The starting design is a 71-residue minibinder that lays two helices and their flanking loops against a putative gamma-glutamylcyclotransferase from a Pseudonocardiales bacterium.

Target sequence: MQRPWRCFVKPISGRLHQANSTSSGQLVQSLEGTCRLFVYGTLLLNDVVNTLIDRIPRYKDATAPGWRVVCLPQRVYPGLVPGQGQANGKIFTDLTDAEWITLDAFEDPAYALTPVRVLHPLEADALTYIWRGDHVDQPWSTADFGRDDLIDYLDRCRRWRRRYEQRRS

Starting design: DDDFSPMDSDDPELVERFQRFKNRPREELAELLAASGGNFDALITPEEYAEIYDQHYREFLRDLGFPPPPR

This is the structural model for those sequences.
Amino acid sequence: MQRPWRCFVKPISGRLHQANSTSSGQLVQSLEGTCRLFVYGTLLLNDVVNTLIDRIPRYKDATAPGWRVVCLPQRVYPGLVPGQGQANGKIFTDLTDAEWITLDAFEDPAYALTPVRVLHPLEADALTYIWRGDHVDQPWSTADFGRDDLIDYLDRCRRWRRRYEQRRS
Amino acid sequence: DDDFSPMDSDDPELVERFQRFKNRPREELAELLAASGGNFDALITPEEYAEIYDQHYREFLRDLGFPPPPR
Repeated sequence: MQRPWRCFVKPISGRLHQANSTSSGQLVQSLEGTCRLFVYGTLLLNDVVNTLIDRIPRYKDATAPGWRVVCLPQRVYPGLVPGQGQANGKIFTDLTDAEWITLDAFEDPAYALTPVRVLHPLEADALTYIWRGDHVDQPWSTADFGRDDLIDYLDRCRRWRRRYEQRRS
Repeated sequence: DDDFSPMDSDDPELVERFQRFKNRPREELAELLAASGGNFDALITPEEYAEIYDQHYREFLRDLGFPPPPR
């Protein structure tokens, strides 16, 4: 798999600067491993992340204004959709390329990896997985994720990880 | 039990197809950003990108014979 987050890292080279461009918003290209992933759902759970990538990345608490975390039909994991208020979560700040690839492969194809503005508490750019399928108009929280749901979800993550590693071998 | 989530499939060919699908909208966004001088704020909002993703996702589901998500 390619490095999907790299399409969102803006180069600072003159090659992307359009002829006659008057844009003042040219962003400094992030170095590898400095791109941020905003997480708001099951990736807030350390056991889930550790199952998928064998480590807990460096993180900061963050919010995403203009987004809501909602329940999904027939899924125990949530989606991020536009809405009033803010989504509470974390940004992972030191994911390696291999970790990015693993997490991206894990995500449901109805998630779109998308640039978003977050606060931690200063404004920053991040990538996040917004939900593009059907959703239930009901808030989702890790607090509602019961012990039995977590056990079942971790078993699902372990099974997925085992298959993922077999496909790569 | 597996109506809309191919990530749970045991079929490695299906898993490979959905991985390849994810790259299509990302490549399109990269082209738009290159045309804009690389400024997300100046050219495209998260909602505008989501519509590009939706088009590719709906086409992908149709090609697999699944119903599209409700709008």

The binder's Pro6, Phe18, Phe21 and Tyr57 gather around the target's Pro109, while its Lys22 and Tyr53 hydrogen-bond to the nearby target backbone. Salt bridges join binder Asp8, Arg26 and Asp54 to target Arg156, Asp104 and Arg132, respectively.

All structures and effects here come from computation, not from experiment. Each mutant is built on, and compared with, the best design so far, called the working design.

## Mutant 1: Position 29

Problem: What does Leu29→Ile do in the binder's first helix?

Solution: The predicted effect is strongly negative. Leu29 rests against target Phe8, whereas the mutant cannot be placed reliably. Isoleucine branches closer to the backbone, which may suit both the helix and this packing less well.

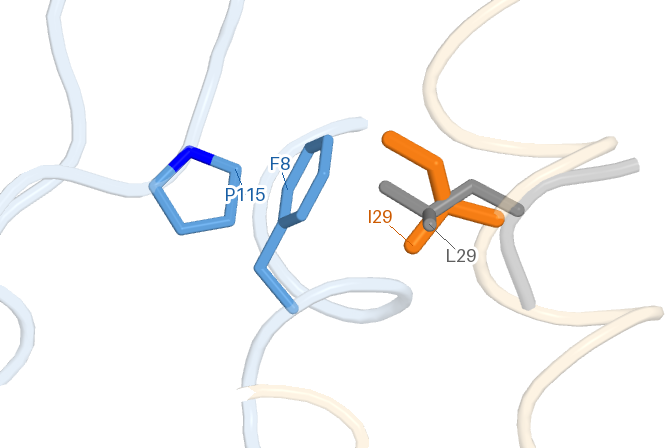
Leu29→Ile on the earlier pose, with the old side chain gray, the new one orange, and target Phe8 and Pro115 blue. Dashes in these pictures mark polar contacts in a single prediction; the text counts only contacts that most of the models share.

## Mutant 2: Two alanines and a loop

Problem: How do Ala30→Leu and Ala35→Leu in helix 1 fare with Phe40→Lys in the following loop?

Solution: They have a large negative predicted effect, and no dependable pose emerges. The alanines have little or no target contact, but Phe40 lies against target Phe8, Lys10 and Pro115. A positive charge there could be unwelcome, though that swap is not tested alone.

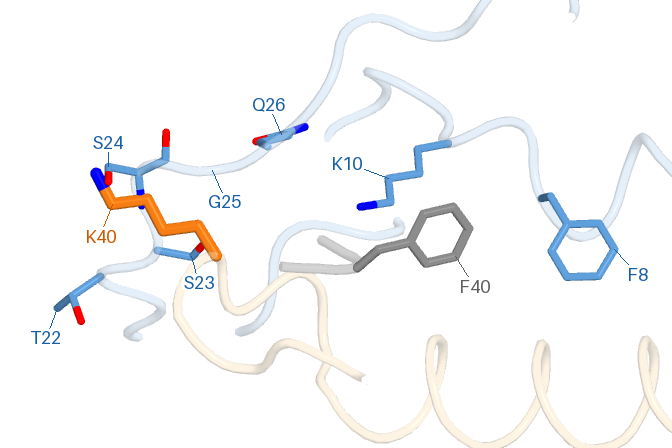
Phe40→Lys overlaid on the earlier pose, near target Phe8 and Lys10.

## Mutant 3: Two tyrosines

Problem: What follows from Tyr49→Phe and Tyr53→Ala in helix 2?

Solution: The effect is predicted to be sharply negative, leaving the binder's placement uncertain. Tyr49 touches target Phe8 and Thr114, while Tyr53 hydrogen-bonds to the backbone of target Pro109 and Tyr111. Alanine can supply neither those bonds nor a ring for packing, making it the likelier cause.

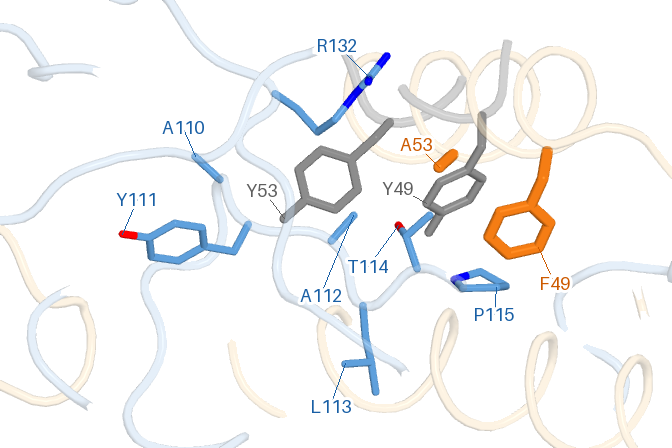
Tyr53→Ala and Tyr49→Phe beside target Ala110 through Pro115 and Arg132.

## Mutant 4: Both helices

Problem: What if Tyr53→Phe comes with Pro12→Arg and Ala34→Gln in helix 1?

Solution: Again the predicted effect is strongly negative, with no trustworthy pose. Neither Pro12 nor Ala34 touches the target consistently. Phenylalanine keeps Tyr53's ring but lacks its hydroxyl, suggesting that hydrogen bonding matters here, although the other swaps may contribute.

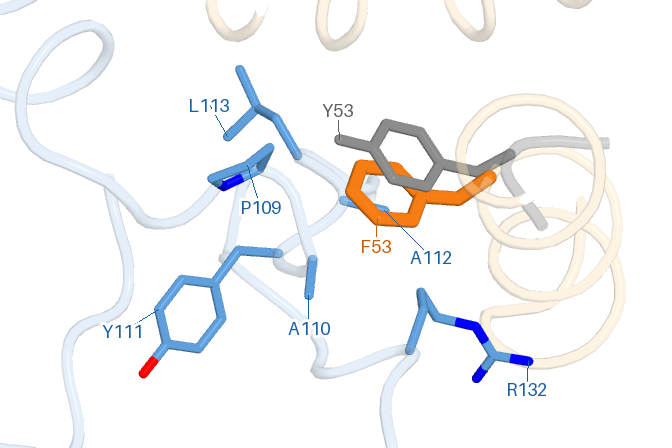
Tyr53→Phe on the earlier pose, with target Pro109, Tyr111 and Arg132.

## Mutant 5: Position 18

Problem: How does the design respond to Phe18→His in helix 1?

Solution: The predicted effect is positive, and this becomes the working design. Histidine, smaller and more polar, leans on target Pro109 as phenylalanine does, so that contact alone does not explain the gain. The accompanying shift in pose may: binder Leu29 now meets target Trp5, binder Ile44 gains a backbone hydrogen bond to the same residue, and binder Arg26 trades target Pro4 for Leu27.

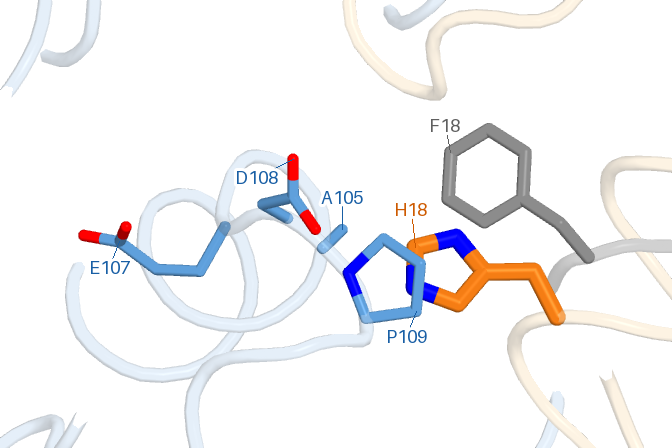
Phe18→His beside target Ala105, Glu107, Asp108 and Pro109.

## Mutant 6: The middle of helix 1

Problem: What do Phe21→Asp, Asn23→Ser and Arg26→Gly do together?

Solution: A large negative effect is predicted, and the pose becomes unreliable. Asn23 has no regular partner, but Phe21 covers target Pro109 and Arg26 pairs with target Asp104. Losing the ring and the salt bridge could both hurt, and glycine may also loosen the helix.

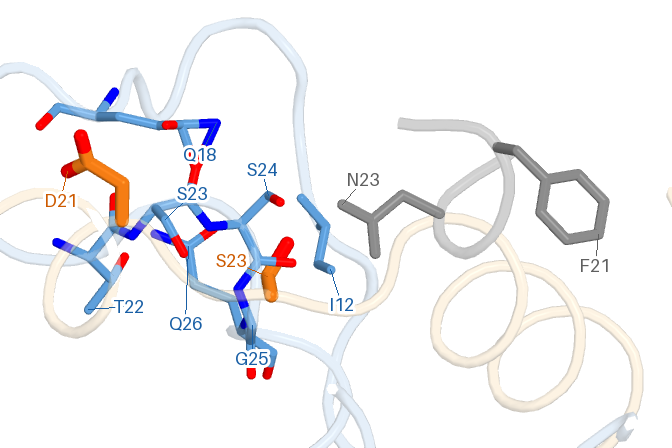
Asn23→Ser and Phe21→Asp on the earlier pose, with target Ile12, Gln18 and Thr22 through Gln26.

## Mutant 7: Position 16

Problem: What happens with Glu16→Gly alone, in helix 1?

Solution: Its predicted effect is strongly negative, with no convincing placement. Contacts do not explain this, since Glu16 has no lasting hold on the target. Flexible glycine may destabilize the helix that positions other interface residues.

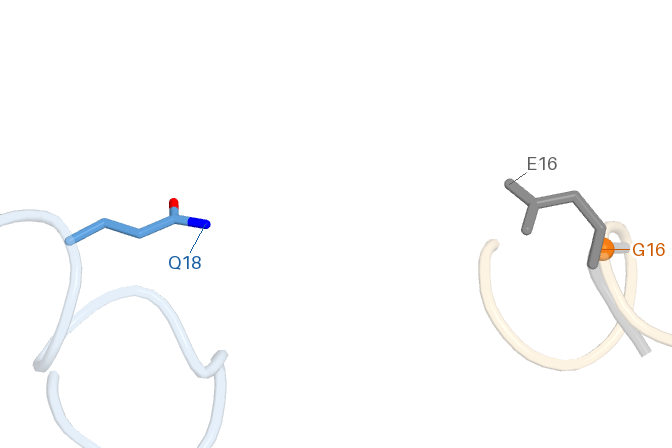
Glu16→Gly with target Gln18.

## Mutant 8: Four nonpolar replacements

Problem: How do the loop swaps Pro6→Leu and Ile44→Val combine with the helix swaps Ala30→Ile and Tyr57→Met?

Solution: The predicted effect is heavily negative, and the complex is left unresolved. In the working design, Pro6 and Tyr57 both touch target Pro109, Ile44 engages target Trp5, and Ala30 has no steady partner. Several contacts are at risk at once, so no single swap can be blamed.

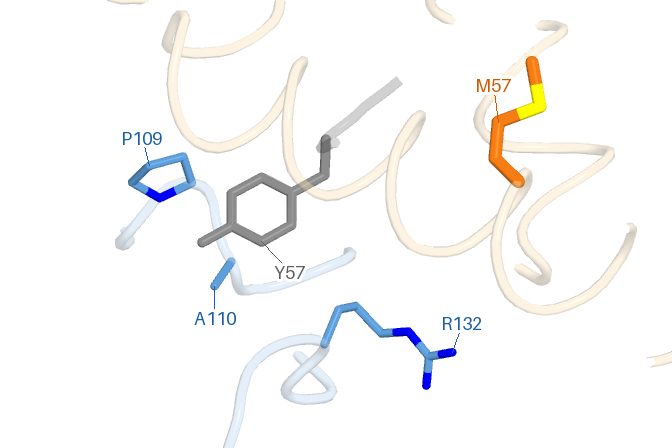
Tyr57→Met laid over the earlier pose, near target Pro109, Ala110 and Arg132.

## Mutant 9: Two polar swaps

Problem: What comes of Ser5→Asn in the opening loop and Glu27→Asp in helix 1?

Solution: The pair has a positive predicted effect and is carried forward. Ser5 only grazes target Arg156, whereas Asn5's longer amide side chain hydrogen-bonds to target Tyr77. Position 27, previously unengaged, forms a salt bridge with target Arg15. Binder Phe4 also gains a backbone hydrogen bond to target Arg75. Either swap, or both, could be responsible.

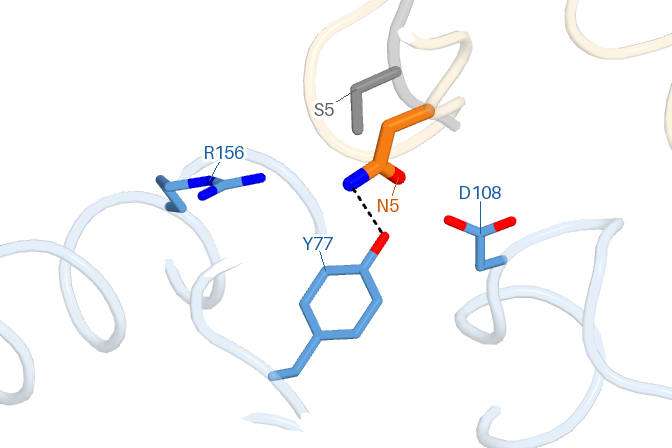
Ser5→Asn among target Tyr77, Asp108 and Arg156.

## Mutant 10: Two swaps per helix

Problem: What results from Gln19→Leu and Pro25→Trp in helix 1, plus Tyr53→His and Tyr57→Arg in helix 2?

Solution: The predicted effect is positive, and all four enter the working design. In a shifted pose, Leu19 settles against target Ala105, which glutamine only brushes. Trp25 hydrogen-bonds to the backbone of target Leu113, where proline offers no stable contact.

His53 keeps the bond to target Tyr111's backbone but loses the one to Pro109, and Arg57 retains only target Ala110. Histidine can donate a side-chain hydrogen bond, unlike alanine or phenylalanine, which may be why position 53 accepts it.

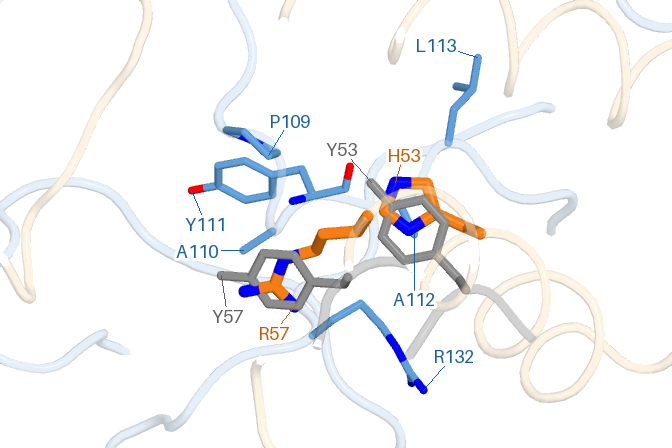
Tyr53→His and Tyr57→Arg along target Pro109 through Leu113 and Arg132.

## Mutant 11: Positions 15, 23 and 49

Problem: How do Val15→Phe and Asn23→Gln in helix 1 fare with Tyr49→Leu in helix 2?

Solution: The predicted effect is neutral, so the working design stays. Phe15 keeps target Arg167 and adds Tyr164, while position 23 moves from target Gln2 to Ser24. Leu49 holds target Thr114 and Pro115 and adds Trp5, suggesting that a ring is dispensable here. The extra contacts bring no net benefit.

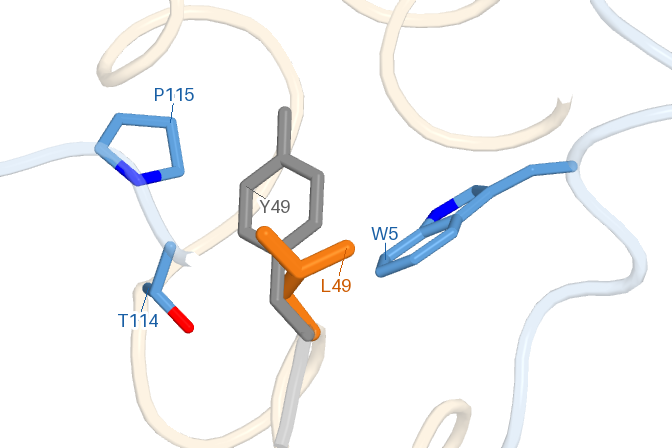
Tyr49→Leu with target Trp5, Thr114 and Pro115.

## Mutant 12: Helix 1 and the end loops

Problem: What does Val15→Glu in helix 1 do alongside Phe4→Tyr and Phe66→Leu in the terminal loops?

Solution: A positive effect is predicted, and all three are kept. Glu15 preserves valine's packing against target Arg167 and adds a salt bridge, a plausible source of the gain. However, Tyr4 also reaches target Pro109, where Phe4 merely skims Asp108, and binder Pro6 and Asp10 gain backbone hydrogen bonds to target Arg163 and Arg167. Position 66 has no consistent contact either way.

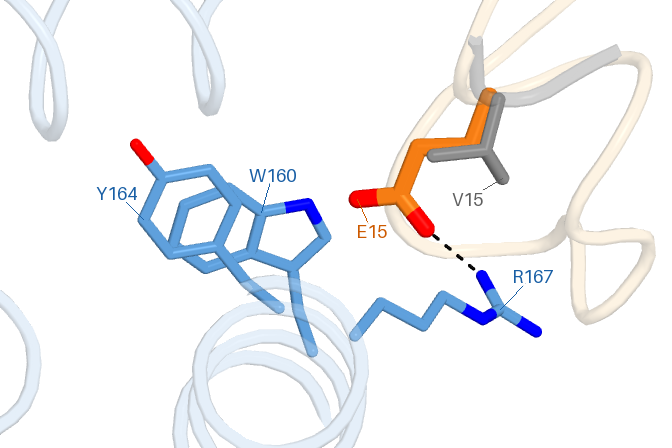
Val15→Glu near target Trp160, Tyr164 and Arg167.

## Mutant 13: Across the interface

Problem: What if the loop swap Pro6→Asp joins the helix swaps Asp27→Tyr, Leu29→Ile and Arg57→Lys?

Solution: The predicted effect is strongly negative, with no credible pose. Asp27 has by now lost its partner, and Arg57 touches target Ala110. Pro6 sits against target Asp108, which could repel an aspartate. Leu29 nestles among target Leu113, Pro115 and Leu127, and its swap is suspect because it is damaging alone in mutant 1.

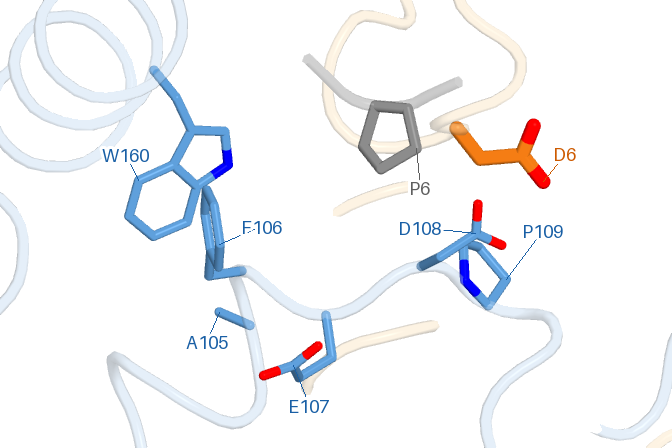
Pro6→Asp beside target Ala105 through Pro109 and Trp160.

## Mutant 14: Positions 23 and 64

Problem: What do Asn23→Gln in helix 1 and Leu64→Ile in helix 2 do?

Solution: Essentially no change is predicted, and neither is adopted. These positions lack steady target contacts before and after. The pose shifts, with binder Arg26 gaining target Leu27 and binder Pro6 leaving target Asp108.

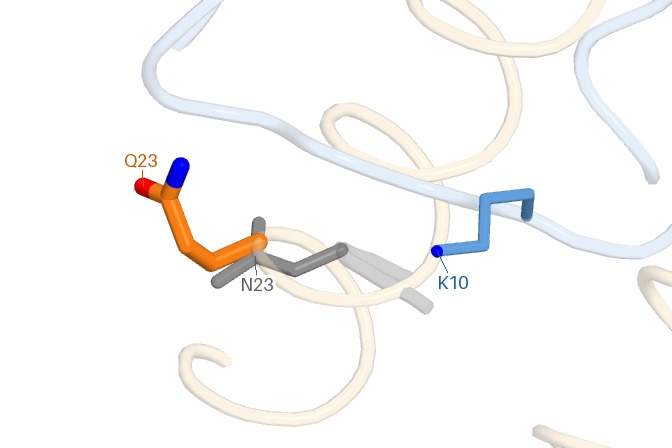
Asn23→Gln with target Lys10.

## Mutant 15: Rearranged charges

Problem: How does Met7→Lys in the opening loop combine with the helix swaps Glu15→Leu, Phe21→Met and Glu47→Ser?

Solution: The predicted effect is neutral, and the working design stands. Lys7 keeps much of methionine's packing and forms a salt bridge with target Asp108, while Leu15 still touches target Arg167 but gives up that salt bridge. These changes may cancel. Met21 stays on target Pro109, and Ser47 loses only a glancing contact with target Pro82.

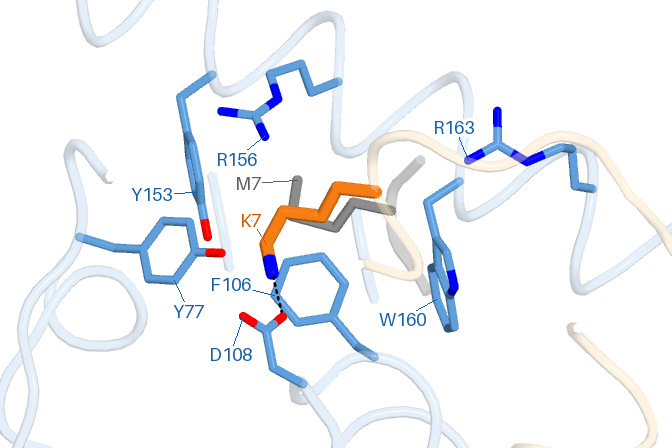
Met7→Lys among target Tyr77, Phe106, Asp108, Tyr153 and Arg156.

## Mutant 16: Prolines, leucine and glycine

Problem: What follows from Pro6→Leu and Gly38→Leu in loops, with Pro12→Asp and Leu33→Arg in helix 1?

Solution: The predicted effect is strongly negative, and the binder cannot be placed with confidence. Pro6, Pro12 and Leu33 rest on target Asp108, Arg167 and Pro115, respectively, while Gly38 hardly reaches the target. Altered backbone preferences or a charge against target Pro115 could each contribute.

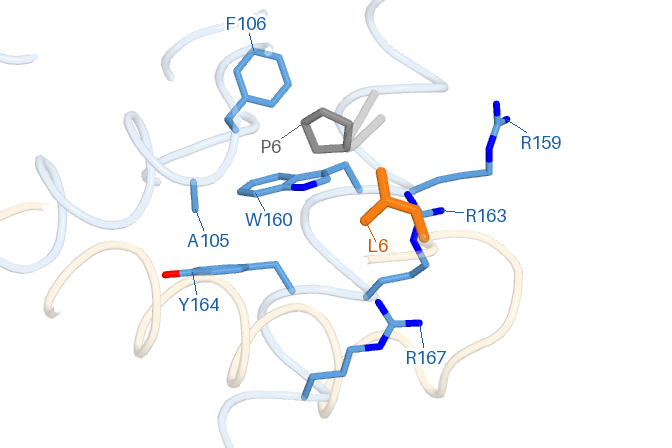
Pro6→Leu on the earlier pose, near target Phe106, Trp160 and Arg163.

## What the predictions favor

The best design overall is mutant 12, which accumulates the swaps of mutants 5, 9, 10 and 12. It is predicted to be far better than the start, and its interface is modelled with confidence.

Final design: DDDYNPMDSDDPELEERHLRFKNRWRDELAELLAASGGNFDALITPEEYAEIHDQHRREFLRDLGLPPPPR

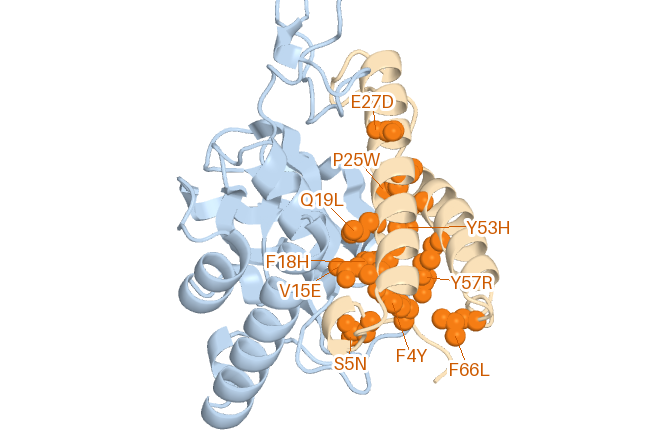
The final complex, with the target pale blue, the binder pale orange, and side chains that differ from the start as orange spheres.

The predictions favor a binder that surrounds target Pro109, here with Tyr4, His18, Phe21 and Phe60, and offers hydrogen-bond donors to the neighboring target backbone, here Lys22, Trp25 and His53. At binder position 18, histidine is preferred to phenylalanine. At 53, tyrosine or histidine appears suitable.

Around that center, they favor leucine at binder position 29, against target Leu113, Pro115 and Leu127, and a long side chain at 7, against target Phe106 and Tyr153. Complementary charges complete the interface: binder Asp3, Asp8, Glu15 and Asp54 face target Arg75, Arg156, Arg167 and Arg132, and binder Arg26 faces target Asp104. An amide at binder position 5 and leucine at 19 also fit, though each arrives with other swaps.

The clearest things to avoid in the binder are isoleucine at 29 and glycine at 16, each strongly unfavorable alone. With less certainty, because the swaps come in groups, the predictions also disfavor replacing Pro6, removing the donor at 53 or the arginine at 26, and putting charges at the nonpolar positions 21, 33 and 40.